# A nanobody against an NFACT RNA-binding domain-containing protein

The target is an NFACT RNA-binding domain-containing protein from a viral metagenome: MKIEKKHIPSLKQDIDFNIGQNAQDNFDIIDISQPTDIWFHLQGTSSCHVIAIIPENMKLDKKQKKQIITQGALICKQNSKAKSQQNVNIIYSEIQNIEKTTIPGQVIVHQQKTICI

The starting binder is a nanobody: QVQLVESGGGLVQTGDSLRLSCAASGRTSGLNIMGWFRQAPGKERELVAAIRLLSGTTYYADFAKGRFTISRDNAKNMLYLRMSSLKPEDTAVYYCAAANIYGEGIDASAFRYWGQGTQVTVSS

Here is the predicted structure of the unmutated complex.
Amino acid sequence: MKIEKKHIPSLKQDIDFNIGQNAQDNFDIIDISQPTDIWFHLQGTSSCHVIAIIPENMKLDKKQKKQIITQGALICKQNSKAKSQQNVNIIYSEIQNIEKTTIPGQVIVHQQKTICI
Amino acid sequence: QVQLVESGGGLVQTGDSLRLSCAASGRTSGLNIMGWFRQAPGKERELVAAIRLLSGTTYYADFAKGRFTISRDNAKNMLYLRMSSLKPEDTAVYYCAAANIYGEGIDASAFRYWGQGTQVTVSS
Repeated sequence: MKIEKKHIPSLKQDIDFNIGQNAQDNFDIIDISQPTDIWFHLQGTSSCHVIAIIPENMKLDKKQKKQIITQGALICKQNSKAKSQQNVNIIYSEIQNIEKTTIPGQVIVHQQKTICI
Repeated sequence: QVQLVESGGGLVQTGDSLRLSCAASGRTSGLNIMGWFRQAPGKERELVAAIRLLSGTTYYADFAKGRFTISRDNAKNMLYLRMSSLKPEDTAVYYCAAANIYGEGIDASAFRYWGQGTQVTVSS
């Protein structure tokens, strides 16, 4: 697993992002995550999993959440084959909406949202 | 709240072709894969074919390769299975199924939405 720390201006603190390095590692970072942590993946193609680690008991306003989502999506894109492309669609969802299958790295996503970067 | 409705089943003869259709309705915007499964009497349900809705990537069971073609019409929320060179062993109830799955490969147990099935009977 790789970890990137990003400063979130509206939060005035850093958020850690865990990045899976292979199919099994993508499962391992899910297993250590909380239900409200935010999972990221490229839409429609294979990619690493990225998980924003949300500190417990932290209430996020809309601006803070948007900044965290934007950083997680950028990290996901930068660590993918699409890093040099424009207008890349990234899906995101809370970990509680993610269910592992029997195939390493493969998940069912029960709810998702999309951001374009 | 996804509904899947199959049609196009029936009685055909060995060597015939048949096209199955599946209409998807409800909250379909979260689905990214659809497929066809079949269940013959006394057998377990098995994957026939699946398709990634966005990329068009297809997956086929070995018995279906060369004889069956899966396709979709995203604008109409329709899934199709064209079956050709039908054999008596293709006799089964055929089910449409759907899911939202990220990662390569197919885990048949990960499909969450199912139709009621349509009977296909191939006589000798």

The target site comprises strand residues, including Trp39, His41, Ile91, Glu99 and Val107 to Val109, and neighboring loops bearing Thr101 to Ile103, Gln106 and Gln112. The binder engages it through its CDR3 loop. Numbering is sequential along each chain, and every edit is to the binder. All structures and binding effects are computed, and none has been tested experimentally.

## Round 1: p.Gly105Leu/p.Ile106Trp/p.Ala110Gln

Assuming the binder acquires these CDR3 edits, the complex is predicted to be far less stable. Originally, the Gly105 backbone hydrogen-bonds to target Gln106, Ile106 grazes the target, and Ala110 rests on target Thr101 and Ile108. The variant has no reliable placement. All three residues grow, so crowding is plausible, but none can be singled out.

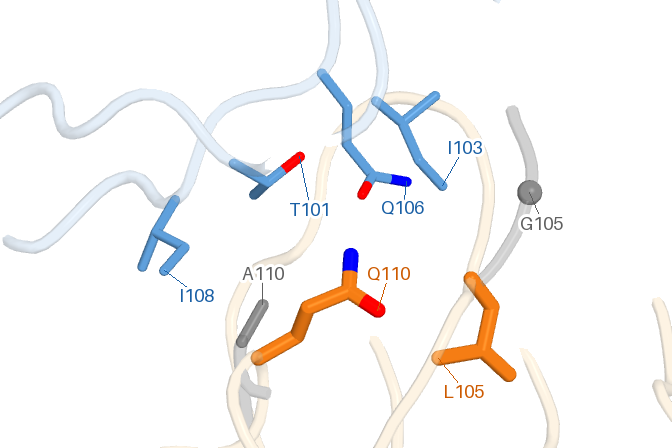
Here p.Ala110Gln and p.Gly105Leu are overlaid on the earlier pose near target Thr101, Gln106 and Ile108, with old side chains gray, new ones orange and target residues blue. The close-ups each come from a single predicted structure, whose polar contacts are dashed; the text follows the consensus of the predictions, so the two can differ.

## Round 2: p.Asn100Phe/p.Ile101Met/p.Arg112Tyr

It seems from the model that this variant binds less strongly than the running best. Phe100 keeps the main-chain pairing with target Val109 but loses asparagine's side-chain hydrogen bonds to Val109 and Gln112. Met101 still lies against target Gln106. Tyr112 trades a salt bridge with target Glu99 for packing on Ile108 and His110 and a hydrogen bond to the Val109 backbone. The new contacts apparently fail to repay the lost ones.

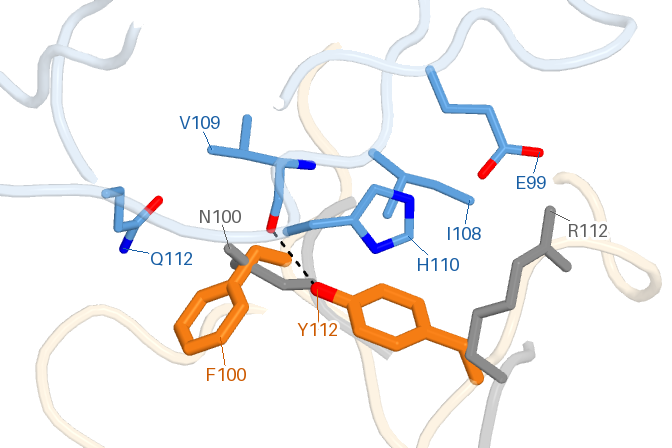
The edits p.Asn100Phe and p.Arg112Tyr appear with target Glu99, Ile108, Val109, His110 and Gln112.

## Round 3: p.Arg52His

Judged against the running best, p.Arg52His confers greatly diminished predicted binding. Arg52, in CDR2, only brushes target Gln106, yet histidine leaves the binder without a dependable pose. So light a contact does not explain the loss.

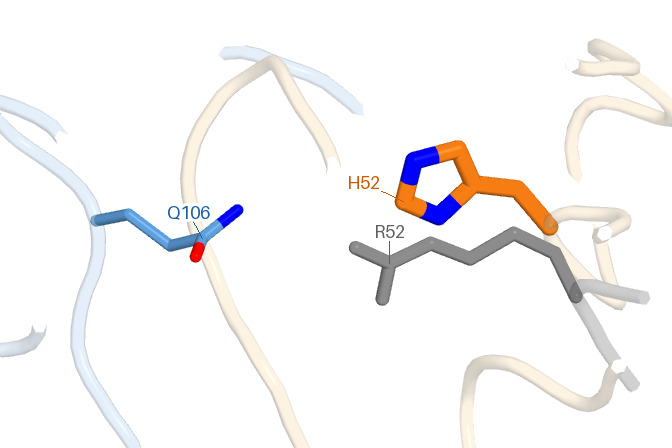
The edit p.Arg52His is shown near target Gln106.

## Round 4: p.Gly103Tyr

Carrying p.Gly103Tyr, the binder is expected to attach far less firmly. The Gly103 backbone hydrogen-bonds to target Gln106, whereas the variant cannot be placed with confidence. Glycine permits turns that other residues resist, and this loop may need that freedom or lack room for a ring.

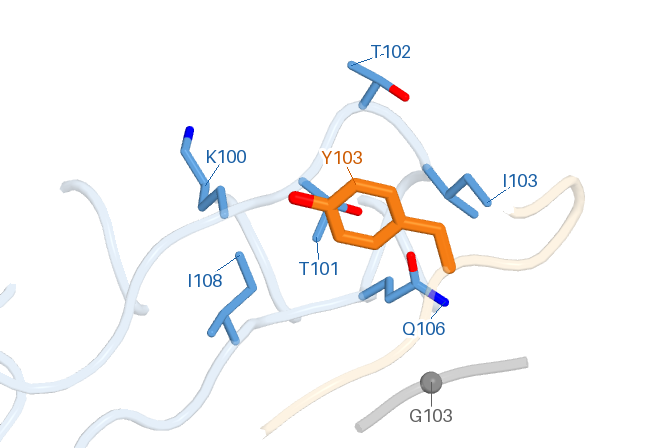
The edit p.Gly103Tyr is overlaid on the earlier pose near target Thr101, Ile103, Gln106 and Ile108.

## Round 5: p.Leu54Asn

With p.Leu54Asn, the complex is predicted to be about as stable as before. Leu54, in CDR2, skims target Gln43 and Gly44, and asparagine skims only Gly44. This peripheral position seems to accept either chemistry, and leucine stays.

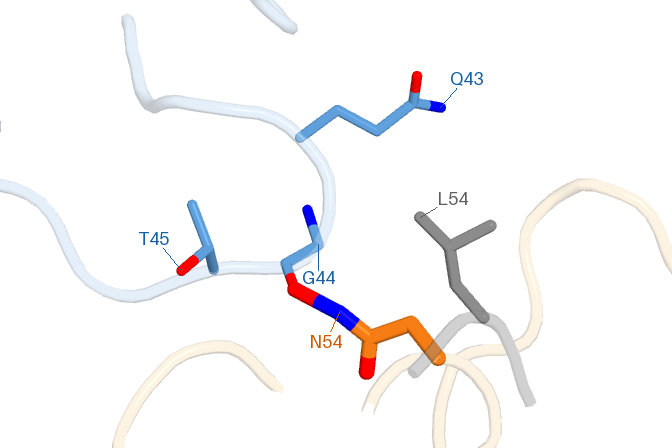
The edit p.Leu54Asn is shown beside target Gln43, Gly44 and Thr45.

## Round 6: p.Leu31Ile

The p.Leu31Ile variant seems, as modeled, to bind more strongly than the running best. Neither residue at this CDR1 position makes lasting contact with the target, so any benefit is presumably indirect. The edit is carried forward.

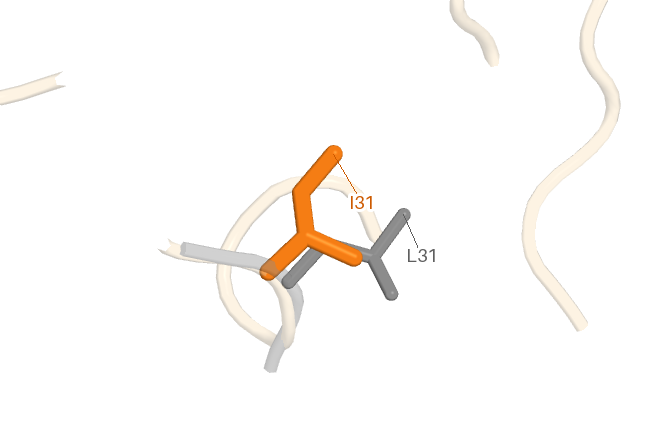
The edit p.Leu31Ile is shown with no target residue close enough to draw.

## Round 7: p.Ala99Val

Judged against the running best, p.Ala99Val confers improved predicted binding. Ala99, at the start of CDR3, has no persistent target contact, but valine reaches target Ile108. Binder Asn100 also gains packing on target Val109, and binder Ile101 on Ile108. The added methyl groups probably help seat the loop against this hydrophobic strand. The edit is kept.

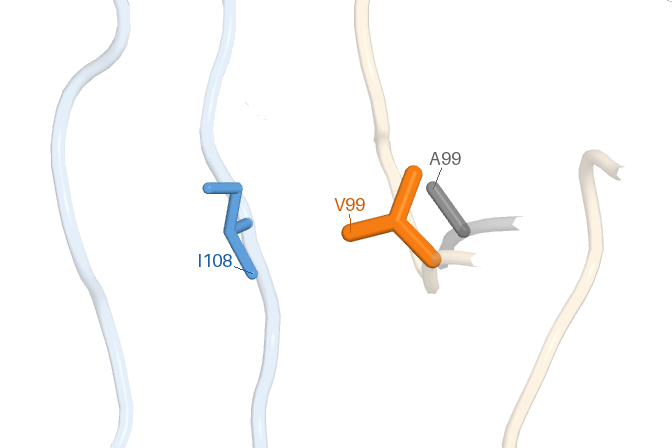
The edit p.Ala99Val is shown with target Ile108.

## Round 8: p.Ile31Leu/p.Arg52Glu/p.Ile106Val

Carrying these edits, the binder is expected to attach much less firmly. Position 31 reverts to leucine, still away from the target, and Val106 grazes target Ile103 and Gln106 as isoleucine did. Glu52 reverses a charge and loses the faint contact with target Gln106. Round 3 makes the loss of arginine a suspect, though the reversion may contribute.

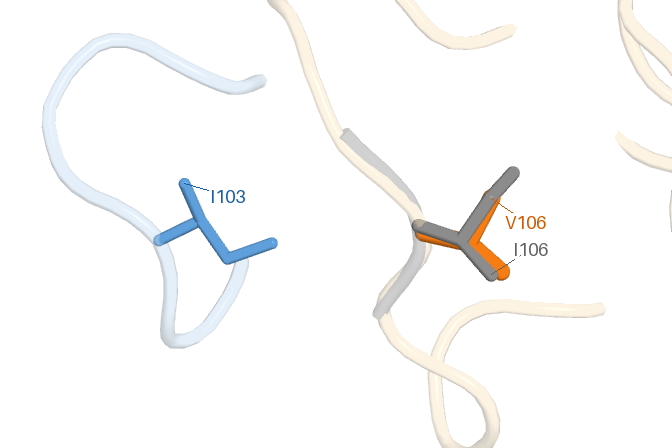
The edit p.Ile106Val is shown near target Ile103.

## Round 9: p.Ile106Val/p.Ala108Pro/p.Ser109Leu

Assuming the binder acquires these CDR3 edits, the computed complex is more stable. Val106 keeps its light contacts with target Ile103 and Gln106, Pro108 stays off the target as alanine did, and Leu109 gives up serine's glancing contact with target Thr102. Proline might stiffen the loop, but the contacts explain no gain and no edit is isolated. All three join the running best.

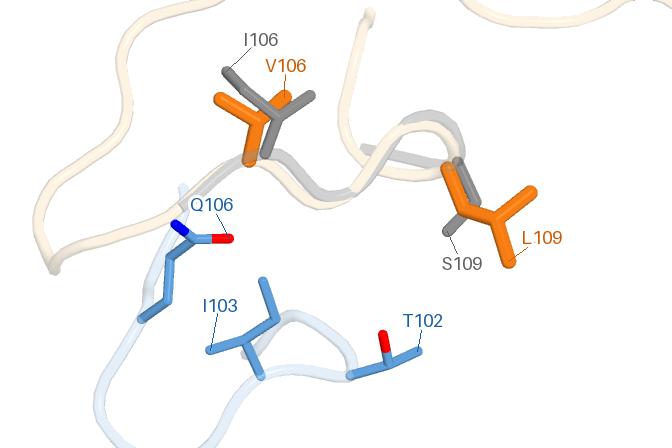
The edits p.Ile106Val and p.Ser109Leu appear near target Thr102, Ile103 and Gln106.

## Round 10: p.Glu104Asp

The p.Glu104Asp variant is predicted to bind about as strongly as the running best. Glu104 by now packs against and hydrogen-bonds to target Ser46, while its backbone bonds to target Gln106. The shorter aspartate preserves the bonds without the packing, which therefore seems dispensable. Glutamate is retained.

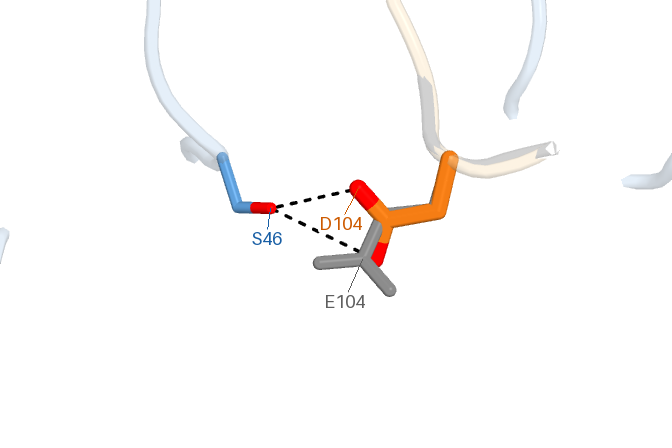
The edit p.Glu104Asp is shown with target Ser46.

## Round 11: p.Ile101Arg/p.Tyr102Phe/p.Ala110Asp

Relative to the running best, these edits confer sharply diminished predicted binding. Beforehand, binder Ile101 lies on target Thr101 and Gln106, and Ala110 on target Thr101 and Ile108. Tyr102 nestles against target Trp39, His41, Ile91 and Val109 and hydrogen-bonds to Gln112. Afterward, no trustworthy pose emerges. Putting charges at closely packed positions may be costly, although the edits cannot be separated.

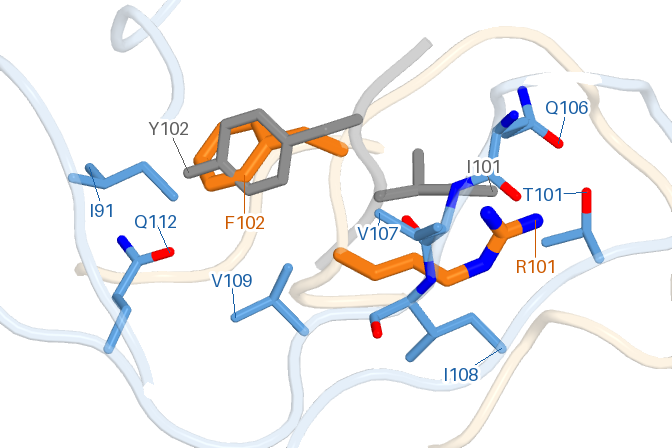
The edits p.Tyr102Phe and p.Ile101Arg are overlaid on the earlier pose near target Ile91, Thr101, Gln106, Val109 and Gln112.

## Round 12: p.Ala110Met

Carrying p.Ala110Met, the binder is expected to attach far less firmly. Alanine fits against target Thr101 and Ile108, whereas methionine merely brushes Gln106 and Ile108. Binder Ile101 and Asp107 also lose their packing on target Thr101, and Gly103 loses its bond to target Gln106. The longer side chain probably props the loop away, a size limit also consistent with rounds 1 and 11.

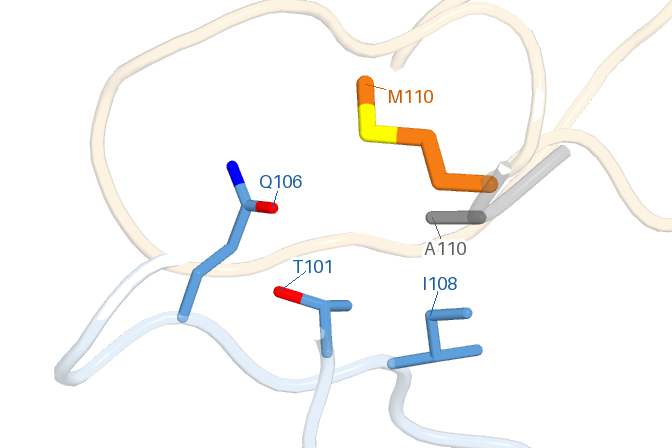
The edit p.Ala110Met is shown with target Thr101, Gln106 and Ile108.

## Round 13: p.Ile101Thr/p.Tyr102Phe/p.Val106Phe

With these edits, the complex is predicted to be less stable. Binder Thr101 keeps contact with target Gln106 but shifts from target Thr101 to Ile108. Phe102 preserves the ring packing and the main-chain bond to target Val107, yet lacks the hydroxyl that bonded to target Gln112. Phe106 remains peripheral. The missing hydrogen bond is a plausible, unproven cause.

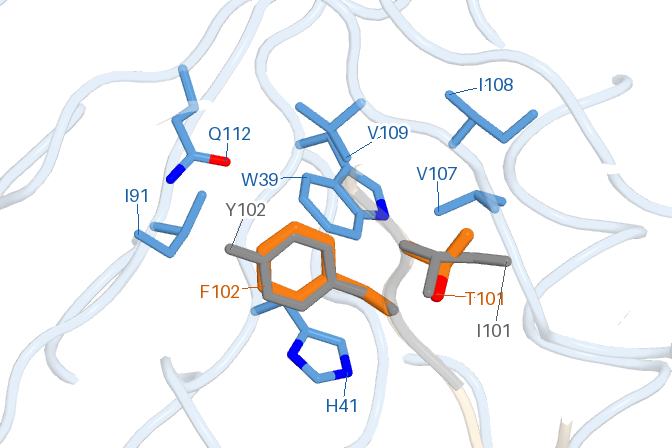
The edits p.Tyr102Phe and p.Ile101Thr appear with target Trp39, His41, Ile91, Ile108, Val109 and Gln112.

## Round 14: p.Ile101Asn/p.Tyr102Phe/p.Ala110Lys

This variant seems, by prediction, to bind much less strongly than the running best. No credible pose replaces the one in which binder Ile101 and Ala110 meet target Thr101 and Tyr102 meets the target strands. Since Phe102 allowed a pose in round 13, suspicion falls on polar Asn101 and especially on long, charged Lys110.

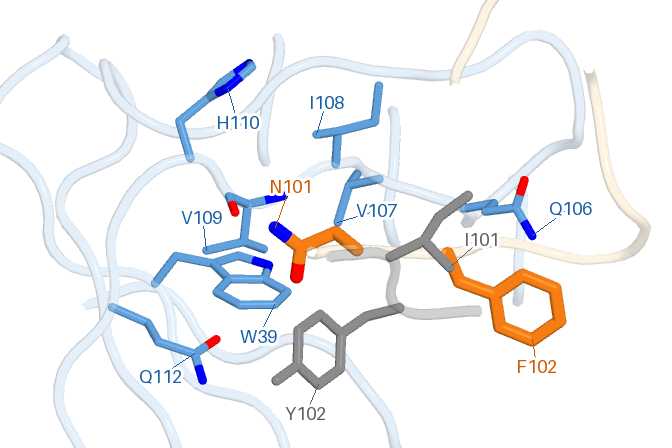
The edits p.Tyr102Phe and p.Ile101Asn are overlaid on the earlier pose near target Trp39, Gln106, Val109 and Gln112.

## Round 15: p.Asn100Phe

Judged against the running best, p.Asn100Phe confers greatly diminished predicted binding. Main-chain pairing with target Val109 survives, and the ring leans on target Gln112. However, the side-chain hydrogen bonds to both vanish, and binder Ile101 slips off target Thr101. The asparagine amide appears to anchor the loop in a way a ring cannot, in keeping with round 2.

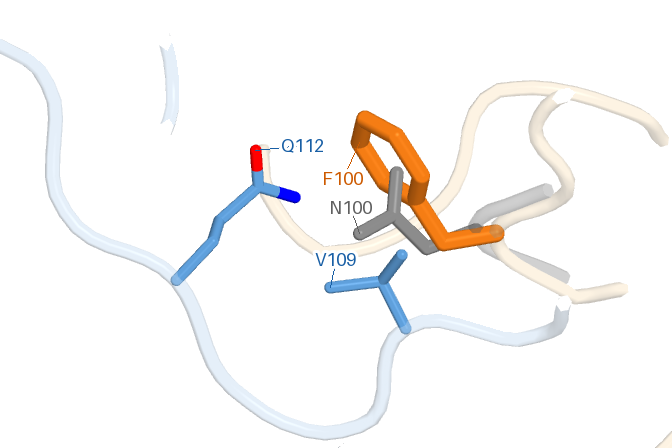
The edit p.Asn100Phe is shown with target Val109 and Gln112.

## What the target wants

The best design comes from round 9 and carries p.Leu31Ile/p.Ala99Val/p.Ile106Val/p.Ala108Pro/p.Ser109Leu. Its interface is confidently modeled, and it is predicted to bind far better than the start.

Its sequence is: QVQLVESGGGLVQTGDSLRLSCAASGRTSGINIMGWFRQAPGKERELVAAIRLLSGTTYYADFAKGRFTISRDNAKNMLYLRMSSLKPEDTAVYYCAAVNIYGEGVDPLAFRYWGQGTQVTVSS

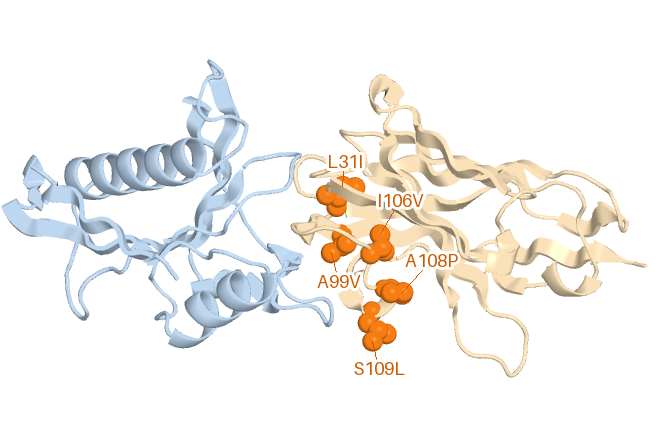
The whole final complex shows the target in pale blue, the binder in pale orange and side chains changed from the start as orange spheres.

The predictions favor a CDR3 that pairs its backbone with target Val107 and Val109. On the binder, they favor hydrophobic Val99 against target Ile108, the hydrogen-bonding amide of Asn100, flexible Gly103 and small Ala110. The ring and hydroxyl of Tyr102, aliphatic Ile101, Gly105 and the Arg112 salt bridge to target Glu99 also appear worth keeping, though they were changed only in combinations. Binder Asp107, never varied, holds the target loop from Thr101 to Ile103.

Binder position 104 accepts either acidic residue, and position 54 leucine or asparagine. Ile31 and Arg52 are favored despite little or no target contact. The predictions chiefly warn against aromatic rings at binder positions 100 and 103, larger side chains at 110, and replacing Arg52.